# Antibody Fv swaps against a spore coat protein U/FanG domain

The target is a spore coat protein U/FanG domain-containing protein.

Target sequence: MCAASSAGAQSFAYSGNATLGVRVVIANLCSAGSAGAGSTAIAFGKLDFGTHASLSSALSGRGGAGQAGIRVQCAVGVPYRVVLGAGDNDAGPQRRLKGPSGAFVRYGLYSDASLSRPWTEAAPVARAGTGAEEVIPVYAAIEPQATPAAGVYRDTVKVTIQW

Starting Fv, numbered sequentially along each chain: VH: QVQLVESGGGVVQPGRSLRLSCAASGFTVSKYNMHWIRQSPGKGLEWVAIINAKFNVQYYADSVKGRFTISRDNSKNTLYLQMNSLRAEDTAVYYCAKSEGTGKDSGPYMDVWGQGTTVTVSS VL: DIQMTQSPSTLSTSVGDRVTITCRASQSIEDYLAWYQQKPGKAPKLLIYKASTLQSGVPSRFSGSGSGTEFTLTISSLQPDDFATYYCQQDSPDVTFGQGTKLEIK

Predicted starting complex, target first:
């Protein structure tokens, strides 16, 4: 990935009709994940809480190295922020998974294992680029709640990298 | 008086299991984040696991995930660490610790530590 | 992972001295930093959390400052009880500790 979006926060021409010029331009750039062939969107994977008979106990999930981690690469020293959206099924600040019958399961995303820092649109995670790809973990929990109708419950969270 | 006392350490061969206990007094373990931290000459202080107060869920350091299990028994006010498939690099003094579970000062700032129990994994 | 680097590794000093120990994070951790004191054969003891907040019961000669990537622990007038090893710890996002700074009697 050669070109980047702006903001703070992410090129060249090989051209000429007389001489071959070789140049490198280093800009304050970030990239997020990798685009596959035929894809216009970057996906960080799926955070799956698994299959359960009841929600009487809390469930945990973590996105990180190997799956569902947020992948960011920024030039050394470039400050950036990672914003997680409210999801497609939120009720105000409360994120929810949606089932096939329109029932919902509440869940939270956090930036720490203590679950003390909710990762909301108002509370992005701030980092600085290292020049290498970094994988930023996402901690997730489903609190105990009434068990809804059987089915698959899903949500999609937009990830925005700002620099 | 607030106190944590670890027990269950010992010398074991690689591949074996141990269960550590951490008895709490002066506070209720379910109201706080509870942690295991270990200390070795080669790696210094290393966080191992948490069981959090908010939802009673657990997280682990990558070096122990799949092998260690943190749990607590609220009726005994006791924290546990089940250590399976032990390796030489797990040799350390193991501490249990408490951190604030809610509020703006919550986080893994361990304000009460036990005295530690020594685990030695050698052949 | 975020690396925590302390300096110096060892500091020889005298009672009454002003002591400064530094901790550098490999990336910004805002103010999510704690300082611990550990004496031989004992567990660490929390001194400071959130970079600058003094833990209850800790003498006021201890103070912490810094944010972002650079943090300091200061002992304004060293007492005999302060000879120990000091560790910093971050929690943004994972918990990691510095390698320690040992204060020794000169």
């Amino acid at each position: 990935m050669c070109a980047a979006s702006s903001a703070g926060a992410q090129s060249f021409a090989y051209s000429g009709n007389a001489t071959l010029g070789v140049r490198v331009v280093i800009a304050n750039l970030c990239s997020a994940g990798s685009a596959g062939a035929g894809s216009t969107a970057i996906a960080f994977g799926k955070l799956d809480f698994g299959t359960h008979a009841s929600l009487s106990s809390a469930l945990s999930g973590r996105g990180g190295a190997g799956q569902a981690g947020i992948r960011v690469q920024c030039a050394v020293g470039v400050p950036y922020r990672v914003v997680l959206g409210a999801g497609d099924n939120d009720a105000g600040p409360q994120r929810r998974l949606k089932g096939p019958s329109g029932a919902f399961v509440r869940y939270g995303l956090y930036s720490d294992a203590s679950l003390s820092r909710p990762w909301t649109e108002a509370a992005p995670v701030a980092r600085a680029g290292t020049g290498a790809e970094e994988v930023i973990p996402v901690y997730a929990a489903i609190e105990p709640q009434a068990t809804p109708a059987a089915g698959v419950y899903r949500d999609t969270v937009k990830v925005t990298i700002q620099w | 008086q607030v106190q944590l006392v670890e027990s269950g350490g010992g010398v074991v061969q690689p591949g074996r299991s141990l269960r550590l206990s951490c008895a709490a007094s002066g506070f209720t373990v379910s109201k706080y984040n509870m942690h295991w931290i270990r200390q070795s000459p080669g790696k210094g202080l290393e966080w191992v696991a948490i069981i959090n107060a908010k939802f009673n869920v657990q997280y682990y350091a990558d070096s122990v995930k799949g092998r260690f299990t943190i749990s607590r028994d609220n009726s005994k006010n006791t924290l546990y660490l089940q250590m399976n498939s032990l390796r030489a690099e797990d040799t350390a003094v193991y501490y249990c610790a408490k951190s604030e579970g809610t509020g703006k000062d919550s986080g893994p700032y361990m304000d009460v530590w036990g005295q530690g129990t020594t685990v030695t994994v050698s052949s | 992972d975020i690396q925590m680097t302390q300096s110096p590794s060892t500091l020889s000093t005298s009672v009454g001295d002003r002591v400064t120990i530094t901790c550098r994070a490999s990336q910004s951790i805002e103010d999510y930093l704690a300082w611990y004191q550990q004496k031989p054969g004992k567990a660490p003891k929390l001194l400071i959390y959130k970079a600058s907040t003094l833990q209850s019961g800790v003498p006021s000669r201890f103070s912490g400052s810094g944010s972002g990537t650079e943090f300091t622990l200061t002992i304004s007038s060293l007492q005999p009880d302060d000879f120990a090893t000091y560790y910093c710890q971050q929690d943004s996002p994972d918990v990691t500790f510095g390698q320690g700074t040992k204060l020794e009697i000169k």

All structures and effects on binding here are computational predictions, not measurements.

## 1. Heavy-chain Phe55 to Trp, light-chain Pro93 to Ser

Phe55 lies against target Leu115, Ala141 and Glu143, and Pro93 against target Pro137. The predicted consequence for complex formation is a large gain, and this candidate becomes the baseline.

Trp55 trades Leu115 for target Pro144. Ser93 keeps Pro137 and forms a backbone-to-backbone hydrogen bond with target Ala113, plausibly using the amide hydrogen that proline lacks. Heavy-chain Asn52 also bonds to the Ala113 backbone, while light-chain Asp94 loses its salt bridge to target Arg62. Neither swap can be credited alone.

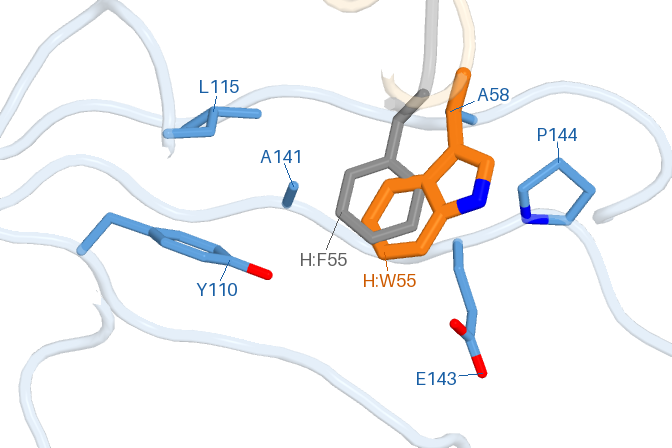
Heavy-chain Phe55 (gray) to Trp (orange), with target residues including Ala141, Glu143 and Pro144 in blue. Only one of the repeated predictions is pictured each time, with dashes for its possible hydrogen bonds; the description keeps to bonds found in a majority of the models.

## 2. Heavy-chain Tyr59 to Phe, light-chain Ser28 to Tyr and Ser93 to Tyr

Tyr59 touches target Ser60, Arg62, Ala113, Leu115 and Tyr139 and hydrogen-bonds to the Ala140 backbone. Ser28 touches target Arg127, and Ser93 target Ala113 and Pro137. Relative to the baseline, these swaps are predicted to make an equivalent binder, so they are dropped.

Phe59 keeps the packing without the hydrogen bond. Tyr28 adds target Ala126, while Tyr93 reaches Arg127 and bonds to Tyr139 instead of Ala113. Gains and losses may cancel.

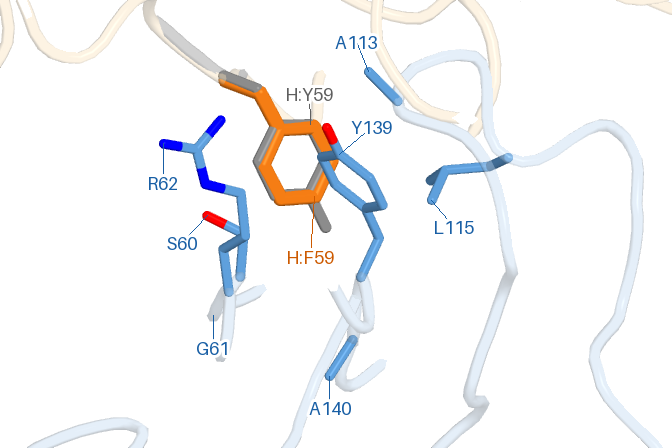
Heavy-chain Tyr59 to Phe, near target Leu115, Tyr139 and Ala140.

## 3. Heavy-chain His35 to Lys, light-chain Asp91 to Glu

His35 has no lasting target contact, while Asp91 forms a salt bridge and a backbone hydrogen bond with target Arg117. The candidate is expected to bind about as well as the baseline, which stays.

Lys35 grazes target Ser114. Glu91 hydrogen-bonds to Ser114 but loses the salt bridge and sits near the negative target Asp112, probably offsetting the new bonds.

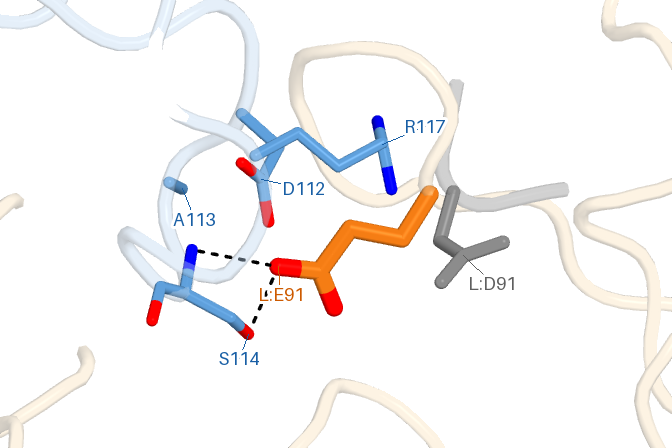
Light-chain Asp91 to Glu, near target Asp112, Ser114 and Arg117.

## 4. Light-chain Ser28 to Asp, Glu30 to Asp and Ser93 to Tyr

Ser28 touches target Arg127, Glu30 brushes target Ala126, and Ser93 meets target Ala113 and Pro137. In this candidate, the modelled association is stronger than in the baseline, and all three swaps carry forward.

Tyr93 keeps the Ala113 bond and settles among target Ser111, Val125, Arg127, Ile136 and Pro137. Asp28, Tyr93 and light-chain Ser92 all hydrogen-bond to Arg127, which Asp30 only skims. Asp28 also bonds to the target Ala128 backbone. Covering a largely nonpolar patch while giving the arginine polar partners likely helps.

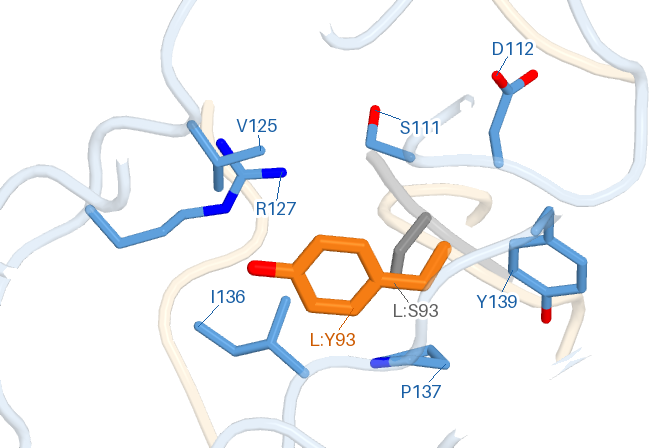
Light-chain Ser93 to Tyr, near target Val125, Arg127, Ile136 and Pro137.

## 5. Heavy-chain Gly107 to Ser and Pro108 to Gly

Both CDR-H3 residues lightly touch target Ser114, and Gly107 also brushes target Ser116. The predicted outcome is a gain of affinity, making this the new baseline.

Their own contacts remain faint, but heavy-chain Asn33 gains a hydrogen bond to the Ser114 backbone. Removing proline may let the loop settle differently, though the contacts do not establish this.

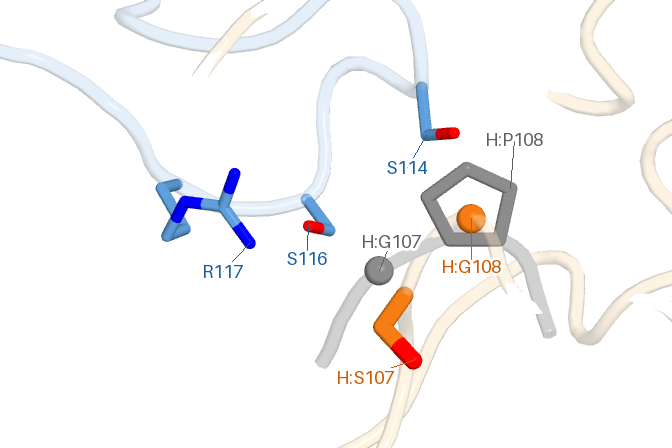
Heavy-chain Gly107 to Ser and Pro108 to Gly, near target Ser114 and Ser116.

## 6. Heavy-chain Ile50 to Lys and Asn52 to Leu

Ile50 rests on target Ser114. Asn52 touches target Ser114 and Leu115 and bonds to the Ala113 backbone. The computed consequence for complex formation is a large loss, and the baseline stands.

Leu52 still packs, but its side chain cannot hydrogen-bond, and Lys50 scarcely reaches Ala113. Heavy-chain Asn33 and Gln58 also lose hydrogen bonds. Missing polar anchors and an unpaired charge may both contribute.

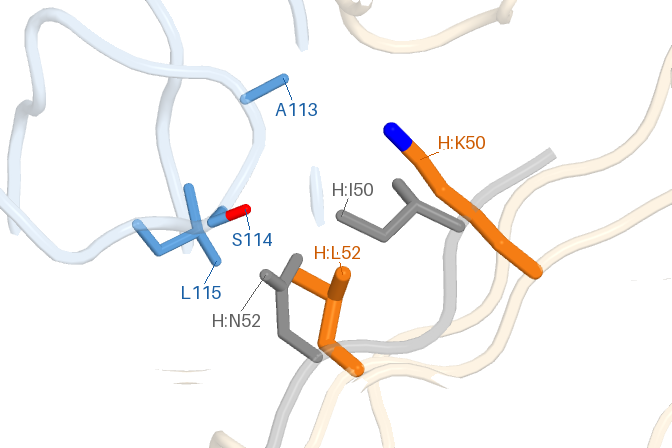
Heavy-chain Ile50 to Lys and Asn52 to Leu, near target Ala113, Ser114 and Leu115.

## 7. Heavy-chain Tyr59 to Leu, light-chain Tyr32 to Ile and Tyr93 to Pro

Tyr59 sits by target Leu115 and Tyr139, Tyr32 on target Arg117, and Tyr93 in the patch around target Ile136. Relative to the baseline, the swaps make a far poorer predicted binder and are discarded.

The complex is too uncertain to read contacts from. Removing three aromatic rings, along with the backbone amide hydrogen at light-chain position 93, is a plausible cause.

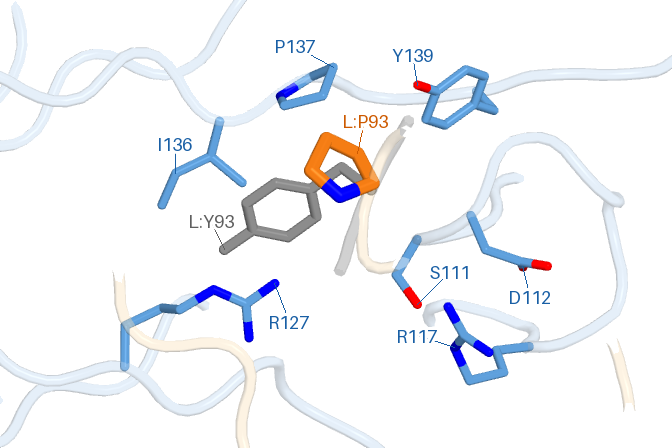
Light-chain Tyr93 to Pro, with target Arg127, Ile136 and Pro137.

## 8. Heavy-chain Val57 to Met and Tyr59 to Leu, light-chain Tyr32 to Trp

Val57 touches target Ser60, Leu115 and Ala141. Tyr59 meets target Ser60, Ala113, Leu115, Tyr139 and Ala140, and Tyr32 meets target Arg117. The candidate is expected to bind less tightly than the baseline and is dropped.

Met57 adds target Ala58 and Leu59, and Trp32 keeps Arg117, but Leu59 retains only Leu115. Heavy-chain Asn52 loses its Ala113 bond. Leucine probably cannot span the surface that the ring covers.

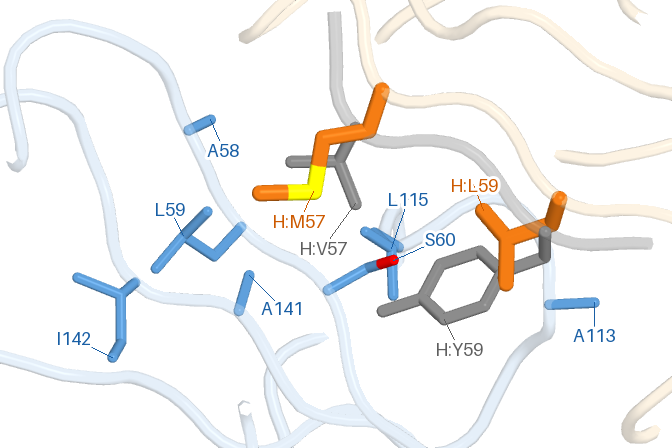
Heavy-chain Val57 to Met and Tyr59 to Leu, near target Ser60, Leu115 and Ala141.

## 9. Light-chain Ser92 to Leu and Tyr93 to Asp

Both residues hydrogen-bond to target Arg127, and Tyr93 covers the patch around target Ile136. In this candidate, the modelled association is weaker than in the baseline, which is retained.

Both Arg127 bonds disappear, as does the one from light-chain Asp28. Leu92 merely leans on Arg127, and Asp93 keeps only target Ala113 and Pro137. A short, charged side chain seems ill suited to this largely nonpolar patch.

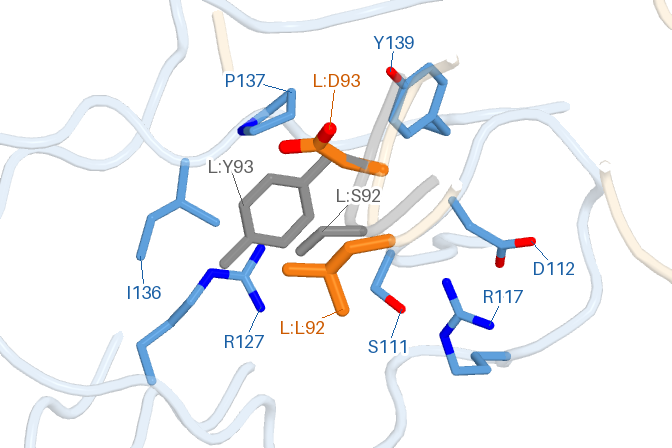
Light-chain Ser92 to Leu and Tyr93 to Asp, near target Arg127, Ile136 and Pro137.

## 10. Heavy-chain Ile50 to Asn and Tyr59 to Phe

Ile50 touches target Ser114, while Tyr59 packs around target Leu115 and bonds to the Ala140 backbone. The predicted outcome is essentially unchanged affinity, and the baseline stays.

Asn50 bonds to the target Ala113 backbone. Phe59 loses the Ala140 bond but keeps its packing. As in candidate 2, the ring appears to matter more than the hydroxyl, although Asn50 could be compensating.

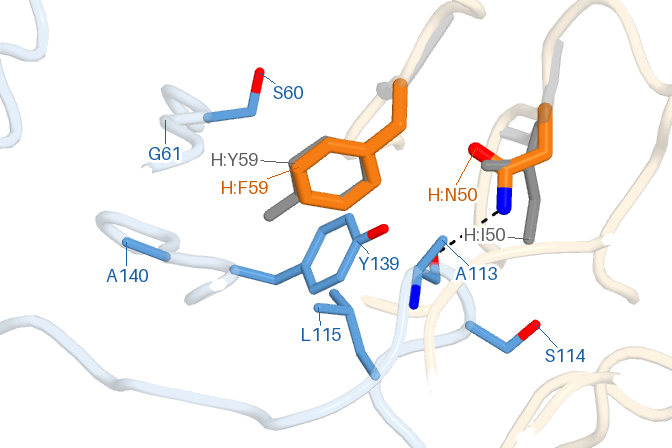
Heavy-chain Ile50 to Asn and Tyr59 to Phe, near target Ala113, Ser114 and Ala140.

## 11. Light-chain Asp91 to Gly and Tyr93 to Trp

Asp91 now holds target Arg117 only through its backbone, and Tyr93 covers the patch around target Ile136. The predicted consequence for complex formation is no real difference, so neither swap is kept.

Gly91 preserves the backbone bond, which needs no side chain. Trp93 covers the same residues as tyrosine without hydrogen-bonding to target Arg127, suggesting that aromatic packing is the main requirement.

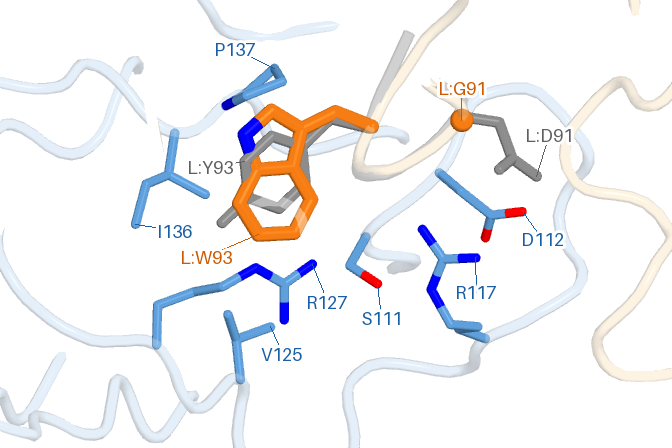
Light-chain Asp91 to Gly and Tyr93 to Trp, near target Arg117, Arg127 and Ile136.

## 12. Heavy-chain Asn52 to Leu, light-chain Asp28 to Phe

Asn52 bonds to the target Ala113 backbone, and Asp28 to target Arg127 and Ala128. Relative to the baseline, the swaps are predicted to make a much poorer binder and are dropped.

Phe28 keeps Arg127, trades the Ala128 bond for packing and adds a backbone bond to target Glu134. Leu52 loses the Ala113 bond, and heavy-chain Asn33 and Ile50 release target Ser114. The resemblance to candidate 6 points toward Leu52, without isolating it.

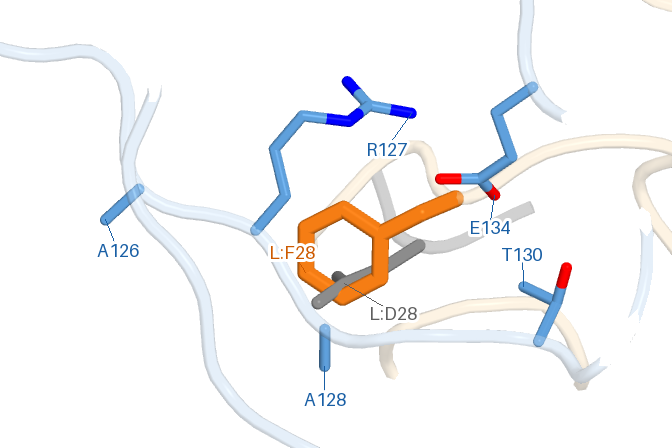
Light-chain Asp28 to Phe, near target Arg127, Ala128 and Glu134.

## 13. Heavy-chain Trp55 to Phe, light-chain Asp28 to Ser

Both swaps restore starting residues. Trp55 lies on target Ala141, Glu143 and Pro144, and Asp28 bonds to target Arg127 and Ala128. The candidate is expected to bind less tightly than the baseline, which remains.

Phe55 touches only target Tyr110 and Glu143. Ser28 exchanges both bonds for one to target Glu134, and heavy-chain Asn52 shifts its bond from target Ala113 to Ser114. The smaller ring and rearranged bonds may share responsibility.

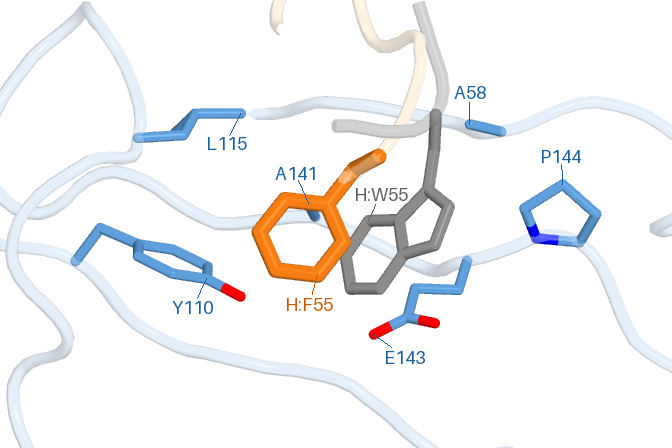
Heavy-chain Trp55 to Phe, near target Tyr110, Ala141, Glu143 and Pro144.

## 14. Heavy-chain Ile50 to Ala and Asn52 to Leu

Both residues touch target Ser114, and Asn52 bonds to the target Ala113 backbone. In this candidate, the modelled association is far weaker than in the baseline, and the swaps are discarded.

Ala50 makes no persistent contact, Leu52 again packs without bonding, and heavy-chain Asn33 loses Ser114. With no charge introduced this time, a loosened hold on this target loop is the likely explanation.

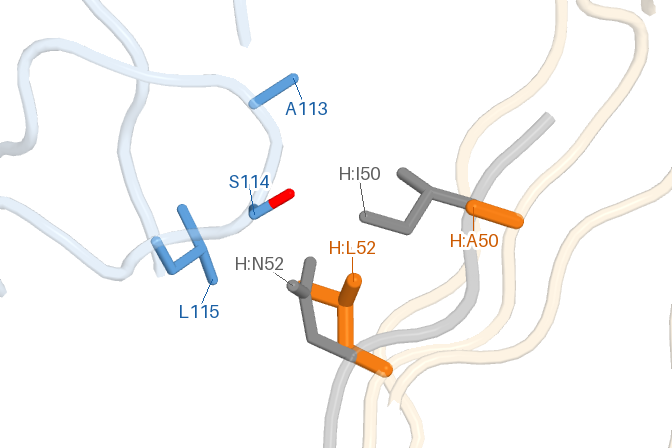
Heavy-chain Ile50 to Ala and Asn52 to Leu, near target Ala113, Ser114 and Leu115.

## Final design

Candidate 5 is the best overall, with far better predicted binding than the start. It carries heavy-chain Trp55, Ser107 and Gly108 and light-chain Asp28, Asp30 and Tyr93.

Final sequence: VH: QVQLVESGGGVVQPGRSLRLSCAASGFTVSKYNMHWIRQSPGKGLEWVAIINAKWNVQYYADSVKGRFTISRDNSKNTLYLQMNSLRAEDTAVYYCAKSEGTGKDSSGYMDVWGQGTTVTVSS VL: DIQMTQSPSTLSTSVGDRVTITCRASQDIDDYLAWYQQKPGKAPKLLIYKASTLQSGVPSRFSGSGSGTEFTLTISSLQPDDFATYYCQQDSYDVTFGQGTKLEIK

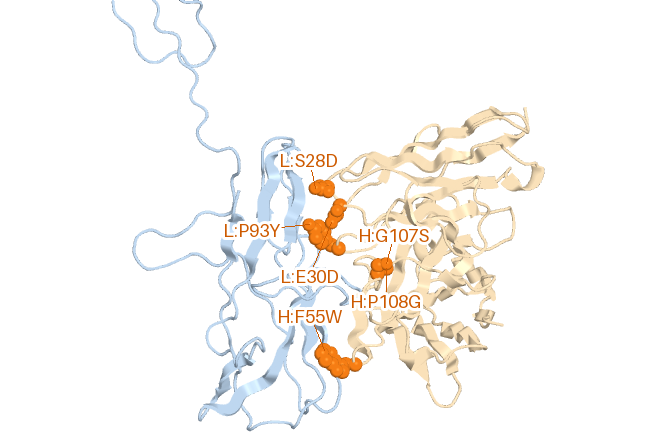
The final complex, with the target pale blue, the binder pale orange and side chains that differ from the start as orange spheres.

## What the target wants

Every swap comes with others, so preferences at single positions are inferences. The predictions favor three aromatic contacts: heavy-chain Trp55 by target Ala141 and Pro144, Tyr or Phe at heavy-chain 59 by target Leu115 and Tyr139, and Tyr or Trp at light-chain 93 by target Val125, Ile136 and Pro137.

They also favor small polar partners: heavy-chain Asn52 and Asn33 for the backbone of target Ala113 and Ser114, and light-chain Asp28 and Ser92 around target Arg127. Heavy-chain Ser107 with Gly108 seems to help indirectly. Light-chain 91 appears tolerant, and heavy-chain 50 accepts Ile or Asn.

The predictions argue against Leu at heavy-chain 59, Asp or Pro at light-chain 93, and especially Leu at heavy-chain 52, which accompanies a large predicted loss whenever it appears.